# Side-chain replacements in a minibinder designed against an *Aeromonas caviae* GGDEF protein

The target was a GGDEF domain-containing protein from *Aeromonas caviae*.

Target sequence: KVCSRPDHLTRLPRRDILNQALLREHDYLMILDIDNFKSVNDTHGHGVGDLALVAFANHLKTNIRKGDVAIRWGGEEFIVLFKGMDDDKMMHHSTARLLERPLRIPELPAPITFSAGVTRIRDYLTVAEAVQLADDLLYHVKQHGKRNIAYYQGQTIRLVRDPGDNSAP

Starting minibinder sequence: SEEQARRVEEYLRRIRELLERIRREGPDPETTRELYSVIHQLLLFVMGNDIELSPEQREEVHRAAEVSLELKMRFREEERRRGRGR

All structures and binding outcomes described here were predicted by computer, and none was measured.

## Tyr36→Asp

Tyr36→Asp weakened the modelled interaction relative to the starting design, which served as the first reference. On the binder's second helix, the tyrosine had rested against target Gln132 and hydrogen-bonded to Asp135. The aspartate could not be placed reliably; its charge probably suited the target's Asp135 and Asp136 poorly.

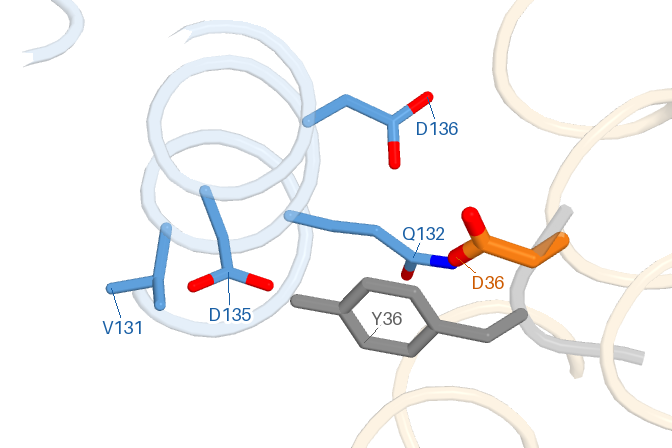
Tyr36→Asp beside target Val131, Gln132, Asp135 and Asp136, with the old side chain in gray, the new in orange and target residues in blue. In every panel, a dashed line is a polar contact in that particular model; the text goes by what most predictions agree on, which may be fewer bonds.

## Met73→Gln

The calculation disfavored Met73→Gln, in the binder's third helix. Both side chains lay against target Arg15, and binder Arg58 gained a hydrogen bond to the backbone of target Tyr124. These contacts did not explain the decline, and the design was set aside.

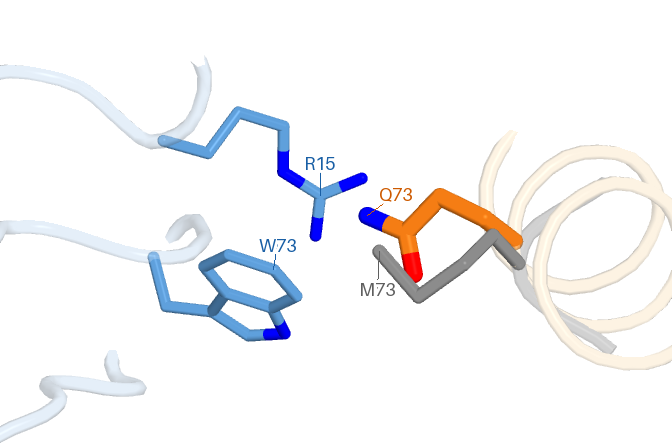
Met73→Gln with target Arg15 and Trp73.

## Tyr36→Arg/Arg86→Lys

Tyr36→Arg/Arg86→Lys was predicted to be neutral and was not adopted. Arg36 stayed against target Gln132 and exchanged the tyrosine's hydrogen bond to Asp135 for a salt bridge with Asp136. At the binder's C-terminus, Lys86 lost a marginal contact with target His46. The acidic patch thus appeared to tolerate a positive charge.

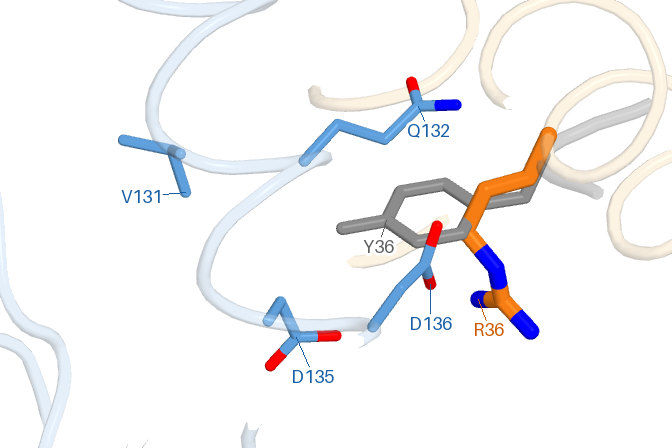
Tyr36→Arg with target Val131, Gln132, Asp135 and Asp136.

## Arg58→Glu

Arg58→Glu, in the third helix, was predicted to be harmless but no improvement. The arginine had leaned on target Tyr124, whereas the glutamate made no lasting contact. That packing seemed dispensable, although new contact between binder Ala65 and target Glu129 may have compensated. The reference was unchanged.

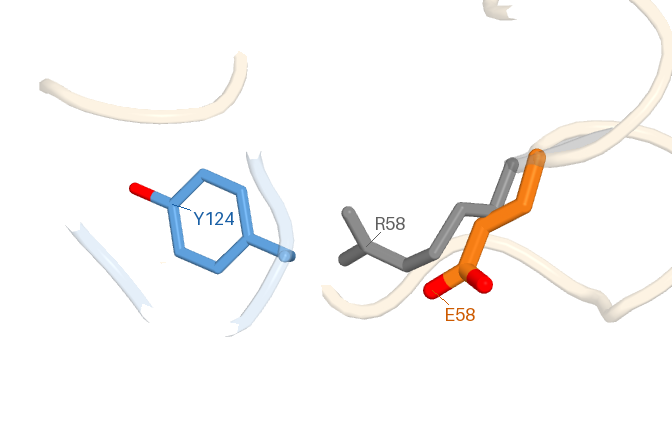
Arg58→Glu with target Tyr124.

## His40→Asn

With His40→Asn, the modelled interaction became much stronger. This second-helix histidine had packed against target Leu133 and Asp136 and hydrogen-bonded to Asp136 and Tyr152. Asparagine stayed against Leu133 but bonded instead to the side chain and backbone of Gln132. Binder Leu44 also reached target Leu133, and binder Ser68 bonded to Gln132. A smaller polar residue probably let the binder settle more closely onto this target helix. The design became the reference.

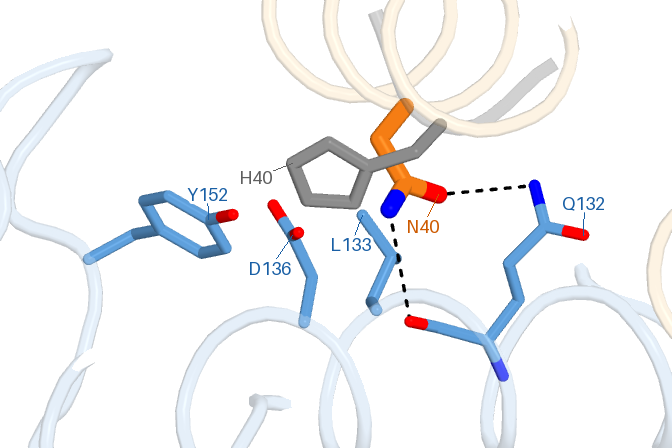
His40→Asn with target Gln132, Leu133, Asp136 and Tyr152.

## Tyr11→Asn/His62→Phe

Tyr11→Asn/His62→Phe was predicted to be highly deleterious and was discarded. In the first helix, Tyr11 had only grazed target Gln155, and asparagine made no stable contact. In the third, Phe62 remained against target Thr126 but could not reproduce the histidine's hydrogen bond to Glu129, while binder Arg58 left target Tyr124. The lost bond was a plausible cause, though neither replacement was examined alone.

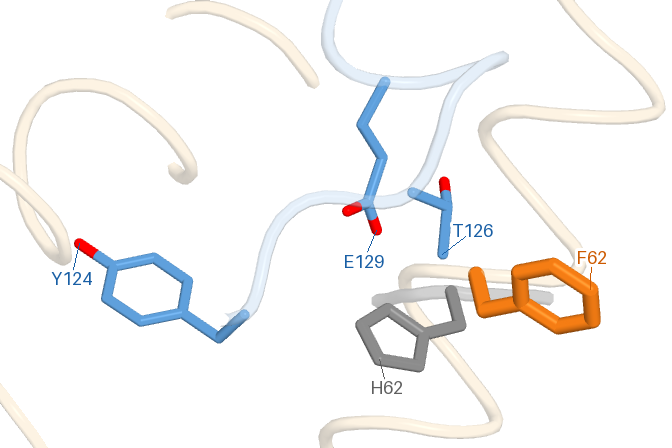
His62→Phe with target Tyr124, Thr126 and Glu129.

## Leu69→Phe

The calculation was indifferent to Leu69→Phe, so the reference stood. This third-helix leucine had covered target Ala128 and Val131. Phenylalanine kept Val131, lost Ala128 and added a backbone-mediated hydrogen bond with Gln132, suggesting that the site accepted a larger hydrophobic group without rewarding it.

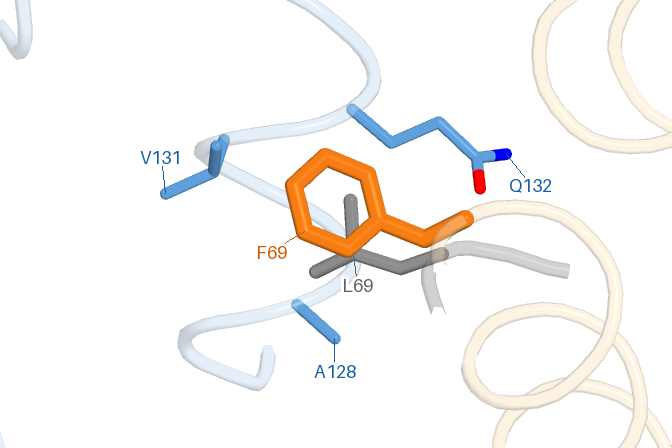
Leu69→Phe with target Ala128, Val131 and Gln132.

## Leu43→Tyr/Leu69→Ile

Leu43→Tyr/Leu69→Ile made the modelled interaction weaker and was not retained. In the second helix, Leu43 had packed against target Glu129 and Leu133. Tyrosine hydrogen-bonded to Glu129 and reached Tyr124 and Leu125, but left Leu133. Ile69 kept target Ala128 while trading Val131 for Gln132. Either loss of hydrophobic contact could have outweighed the additions.

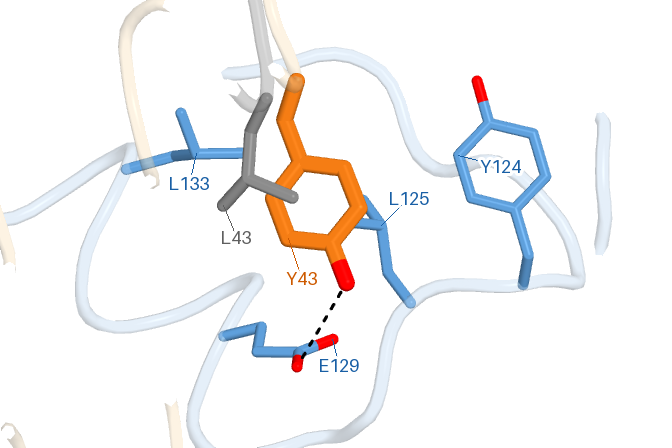
Leu43→Tyr with target Tyr124, Leu125, Glu129 and Leu133.

## Asp50→Glu

Asp50→Glu, in the loop after the second helix, left the modelled interaction about the same. Both carboxylates formed a salt bridge with target Arg122, so the extra methylene was apparently accommodated. The reference kept its aspartate.

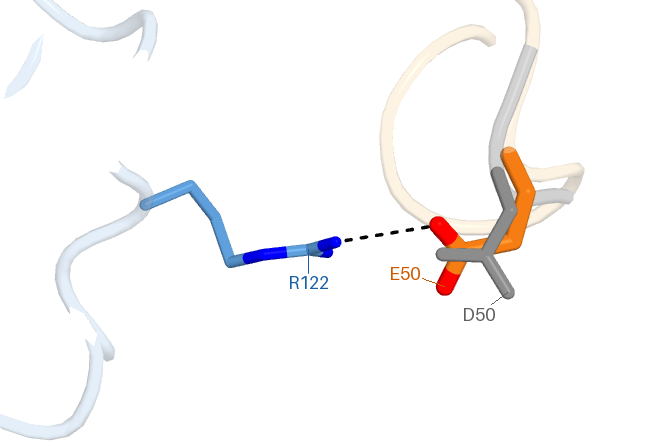
Asp50→Glu with target Arg122.

## Asp50→Leu

Asp50→Leu was strongly disfavored by the calculation and went no further. Leucine lost the salt bridge to target Arg122 without finding another partner, and binder Met47 ceased to pack against target Leu125. Together with the glutamate design, this suggested that negative charge mattered more here than side-chain length.

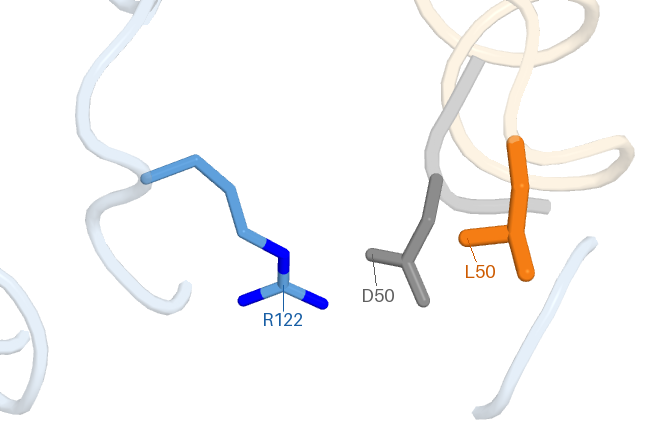
Asp50→Leu with target Arg122.

## Leu44→Val/Met47→Tyr

The second-helix pair Leu44→Val/Met47→Tyr was predicted to be very harmful and was dropped. Val44 kept target Tyr152 but exchanged Leu133 for Gln155. Tyr47 retained target Arg122 and Tyr124 and reached Leu133 and Tyr152, yet lost Met47's packing on Leu125 and its backbone-mediated hydrogen bond with Arg122.

Further away, binder Asn40 lost its bond to the target Gln132 backbone, and binder Arg76 its salt bridge with target Asp135. Shortening one side chain while stiffening and enlarging its neighbour may have shifted the binder, and new contacts, including a hydrogen bond from binder Asn49 to target Gln155, did not compensate.

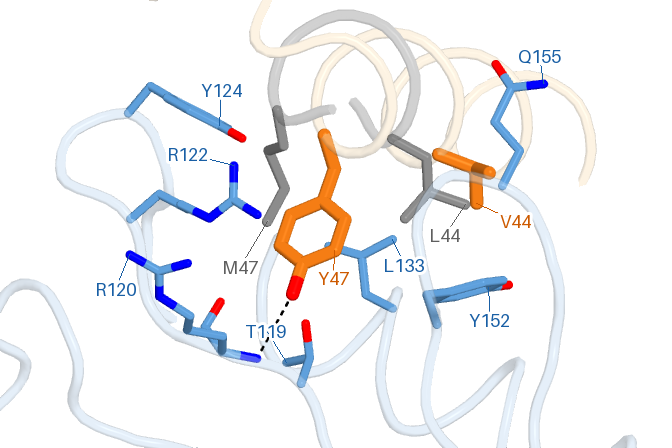
Leu44→Val/Met47→Tyr with target Arg120, Arg122, Tyr124, Leu133, Tyr152 and Gln155.

## Asn40→Thr

Asn40→Thr was predicted to be neutral, and asparagine remained in the reference. Threonine still hydrogen-bonded to target Gln132, though not to its backbone, and packed against Asp136 instead of Gln132 and Leu133. Binder Ile39 moved against Gln132, while binder Ser68 lost its bond to it. A compact polar partner for Gln132 therefore seemed more important than the exact bonding pattern.

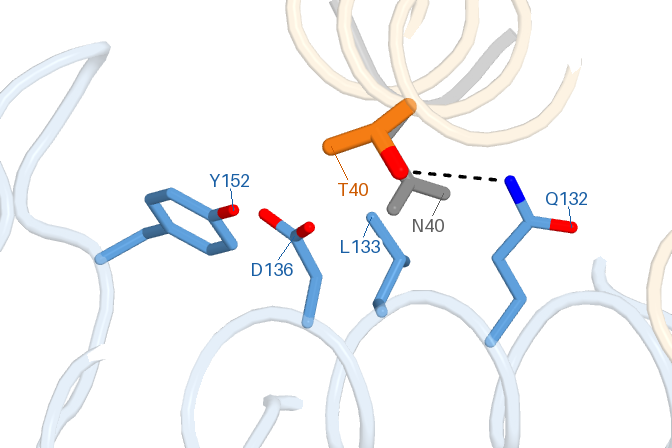
Asn40→Thr with target Gln132, Leu133, Asp136 and Tyr152.

## Asp50→Ala/Val61→Ala

The modelled interaction grew much weaker with Asp50→Ala/Val61→Ala, which was not carried forward. Ala50 lost the salt bridge to target Arg122, and binder Met47 again left target Leu125. In the third helix, valine and alanine at position 61 both merely brushed target Glu129. The resemblance to Asp50→Leu pointed to the missing carboxylate, although Ala61 may have contributed.

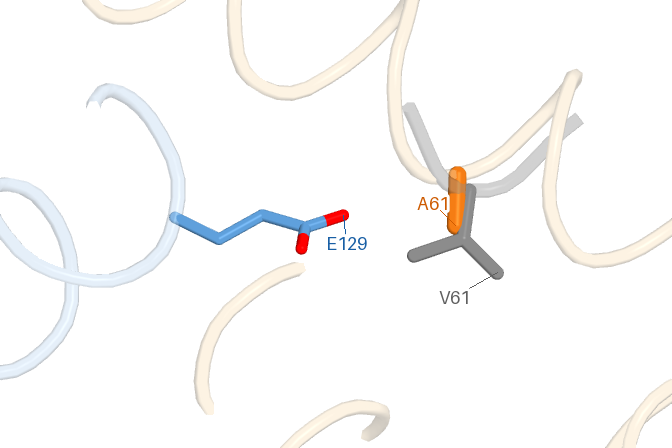
Val61→Ala with target Glu129.

## Tyr36→Lys/Gly48→Asn

Tyr36→Lys/Gly48→Asn was predicted to be beneficial and became the reference. Lys36 preserved the packing against target Gln132 and added a salt bridge with Asp135. At the end of the second helix, where glycine had made no stable contact, Asn48 met target Gly154 and hydrogen-bonded to its backbone. Binder Lys72 also packed against target Asp135. Either replacement could have produced the gain, and the earlier neutral design containing Arg36 cautioned against crediting charge alone.

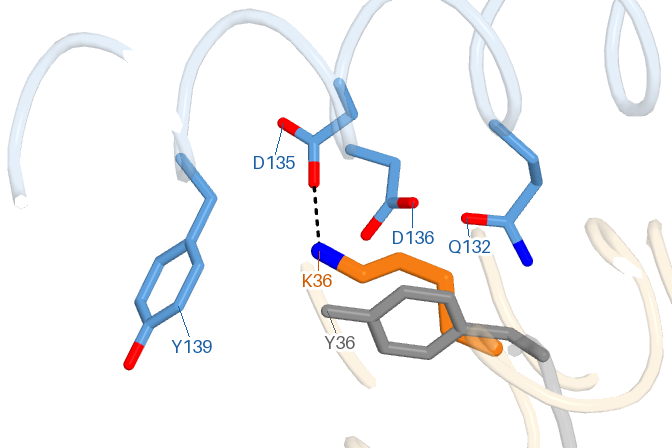
Tyr36→Lys with target Gln132, Asp135, Asp136 and Tyr139.

## Lys72→Asn/Gly85→Trp

The calculation favored Lys72→Asn/Gly85→Trp, making this design the reference. In the third helix, Asn72 gave up the lysine's salt bridges with target Glu77 and Asp135. In the binder's tail, Gly85 had scarcely reached target Lys38 and Asp42, whereas tryptophan lay against Asp33, Leu138, Tyr139 and Lys142 and hydrogen-bonded to Asp33. Binder Arg80 also gained a salt bridge with target Asp33. The indole, offering both a broad nonpolar face and a hydrogen-bond donor, may have anchored the tail, but its effect was not isolated.

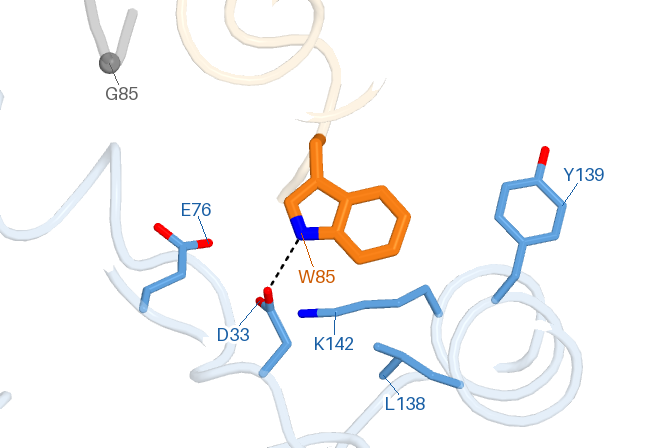
Gly85→Trp, with the old binder laid onto the new pose, beside target Asp33, Glu76, Leu138, Tyr139 and Lys142.

## Ser68→Ala/Asn72→Lys

Ser68→Ala/Asn72→Lys was predicted to be harmful, and the reference was kept. Ala68 could not maintain the serine's hydrogen bond to target Gln132. Lys72 regained its salt bridge with target Asp135, but binder Arg76 lost its own, pairing with target Asp33 and approaching the like-charged Lys142. Binder Lys36 also lost its salt bridge with target Asp136. Competition among basic side chains was a possible cause. So was the missing serine bond, although the Thr40 design had lost it without predicted cost.

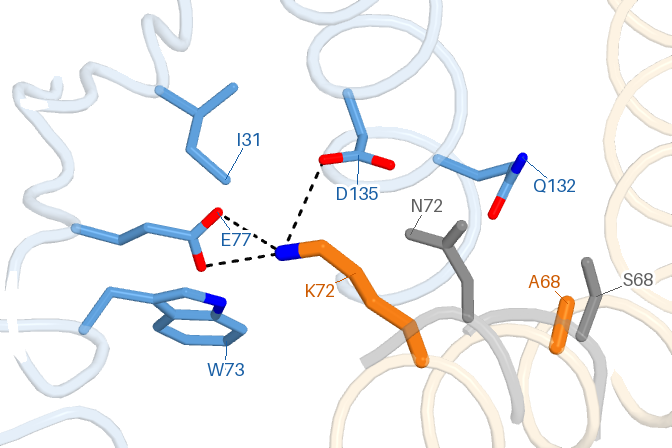
Ser68→Ala/Asn72→Lys with target Trp73, Glu77, Gln132 and Asp135.

## The final design and the target's preferences

The best design overall carried Tyr36→Lys/His40→Asn/Gly48→Asn/Lys72→Asn/Gly85→Trp. Its interface was modelled with confidence, and its predicted interaction was far stronger than that of the starting design.

Final sequence: SEEQARRVEEYLRRIRELLERIRREGPDPETTRELKSVINQLLLFVMNNDIELSPEQREEVHRAAEVSLELNMRFREEERRRGRWR

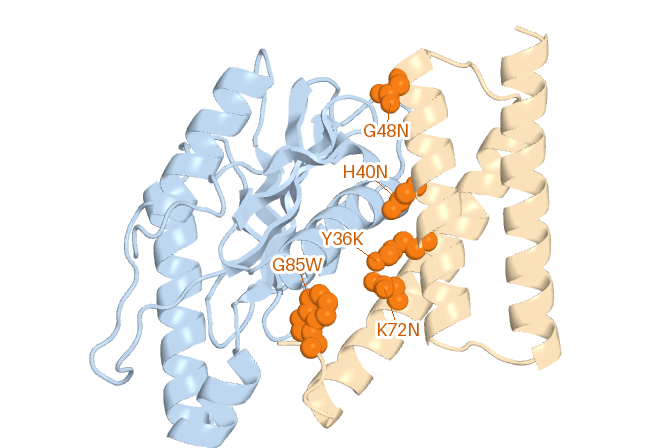
The final complex, with the target in pale blue, the binder in pale orange and side chains that differ from the start as orange spheres.

The predictions most clearly favored a compact polar residue at binder position 40, asparagine or threonine, bonded to target Gln132, and an acidic residue at position 50 facing target Arg122. Between them, the favored designs kept binder Leu43, Leu44 and Met47 over the target surface formed by Tyr124, Leu125, Leu133 and Tyr152. On the third helix, they retained His62 as a partner for target Glu129 and Leu69 against target Val131, where phenylalanine also served.

At the margins, the calculation favored Lys36 near target Asp135 and Asp136 together with Asn48 at the target Gly154 backbone. It also favored Trp85 against target Leu138, Tyr139 and Lys142 together with an uncharged Asn72, leaving binder Arg76 and Arg80 to pair with the nearby target carboxylates.

The predictions argued against aspartate at binder position 36, glutamine at 73 and loss of the charge at 50. Less certainly, because the replacements came in pairs, they disfavored tyrosine at 43 or 47, valine at 44, phenylalanine at 62, and alanine at 68 combined with lysine at 72.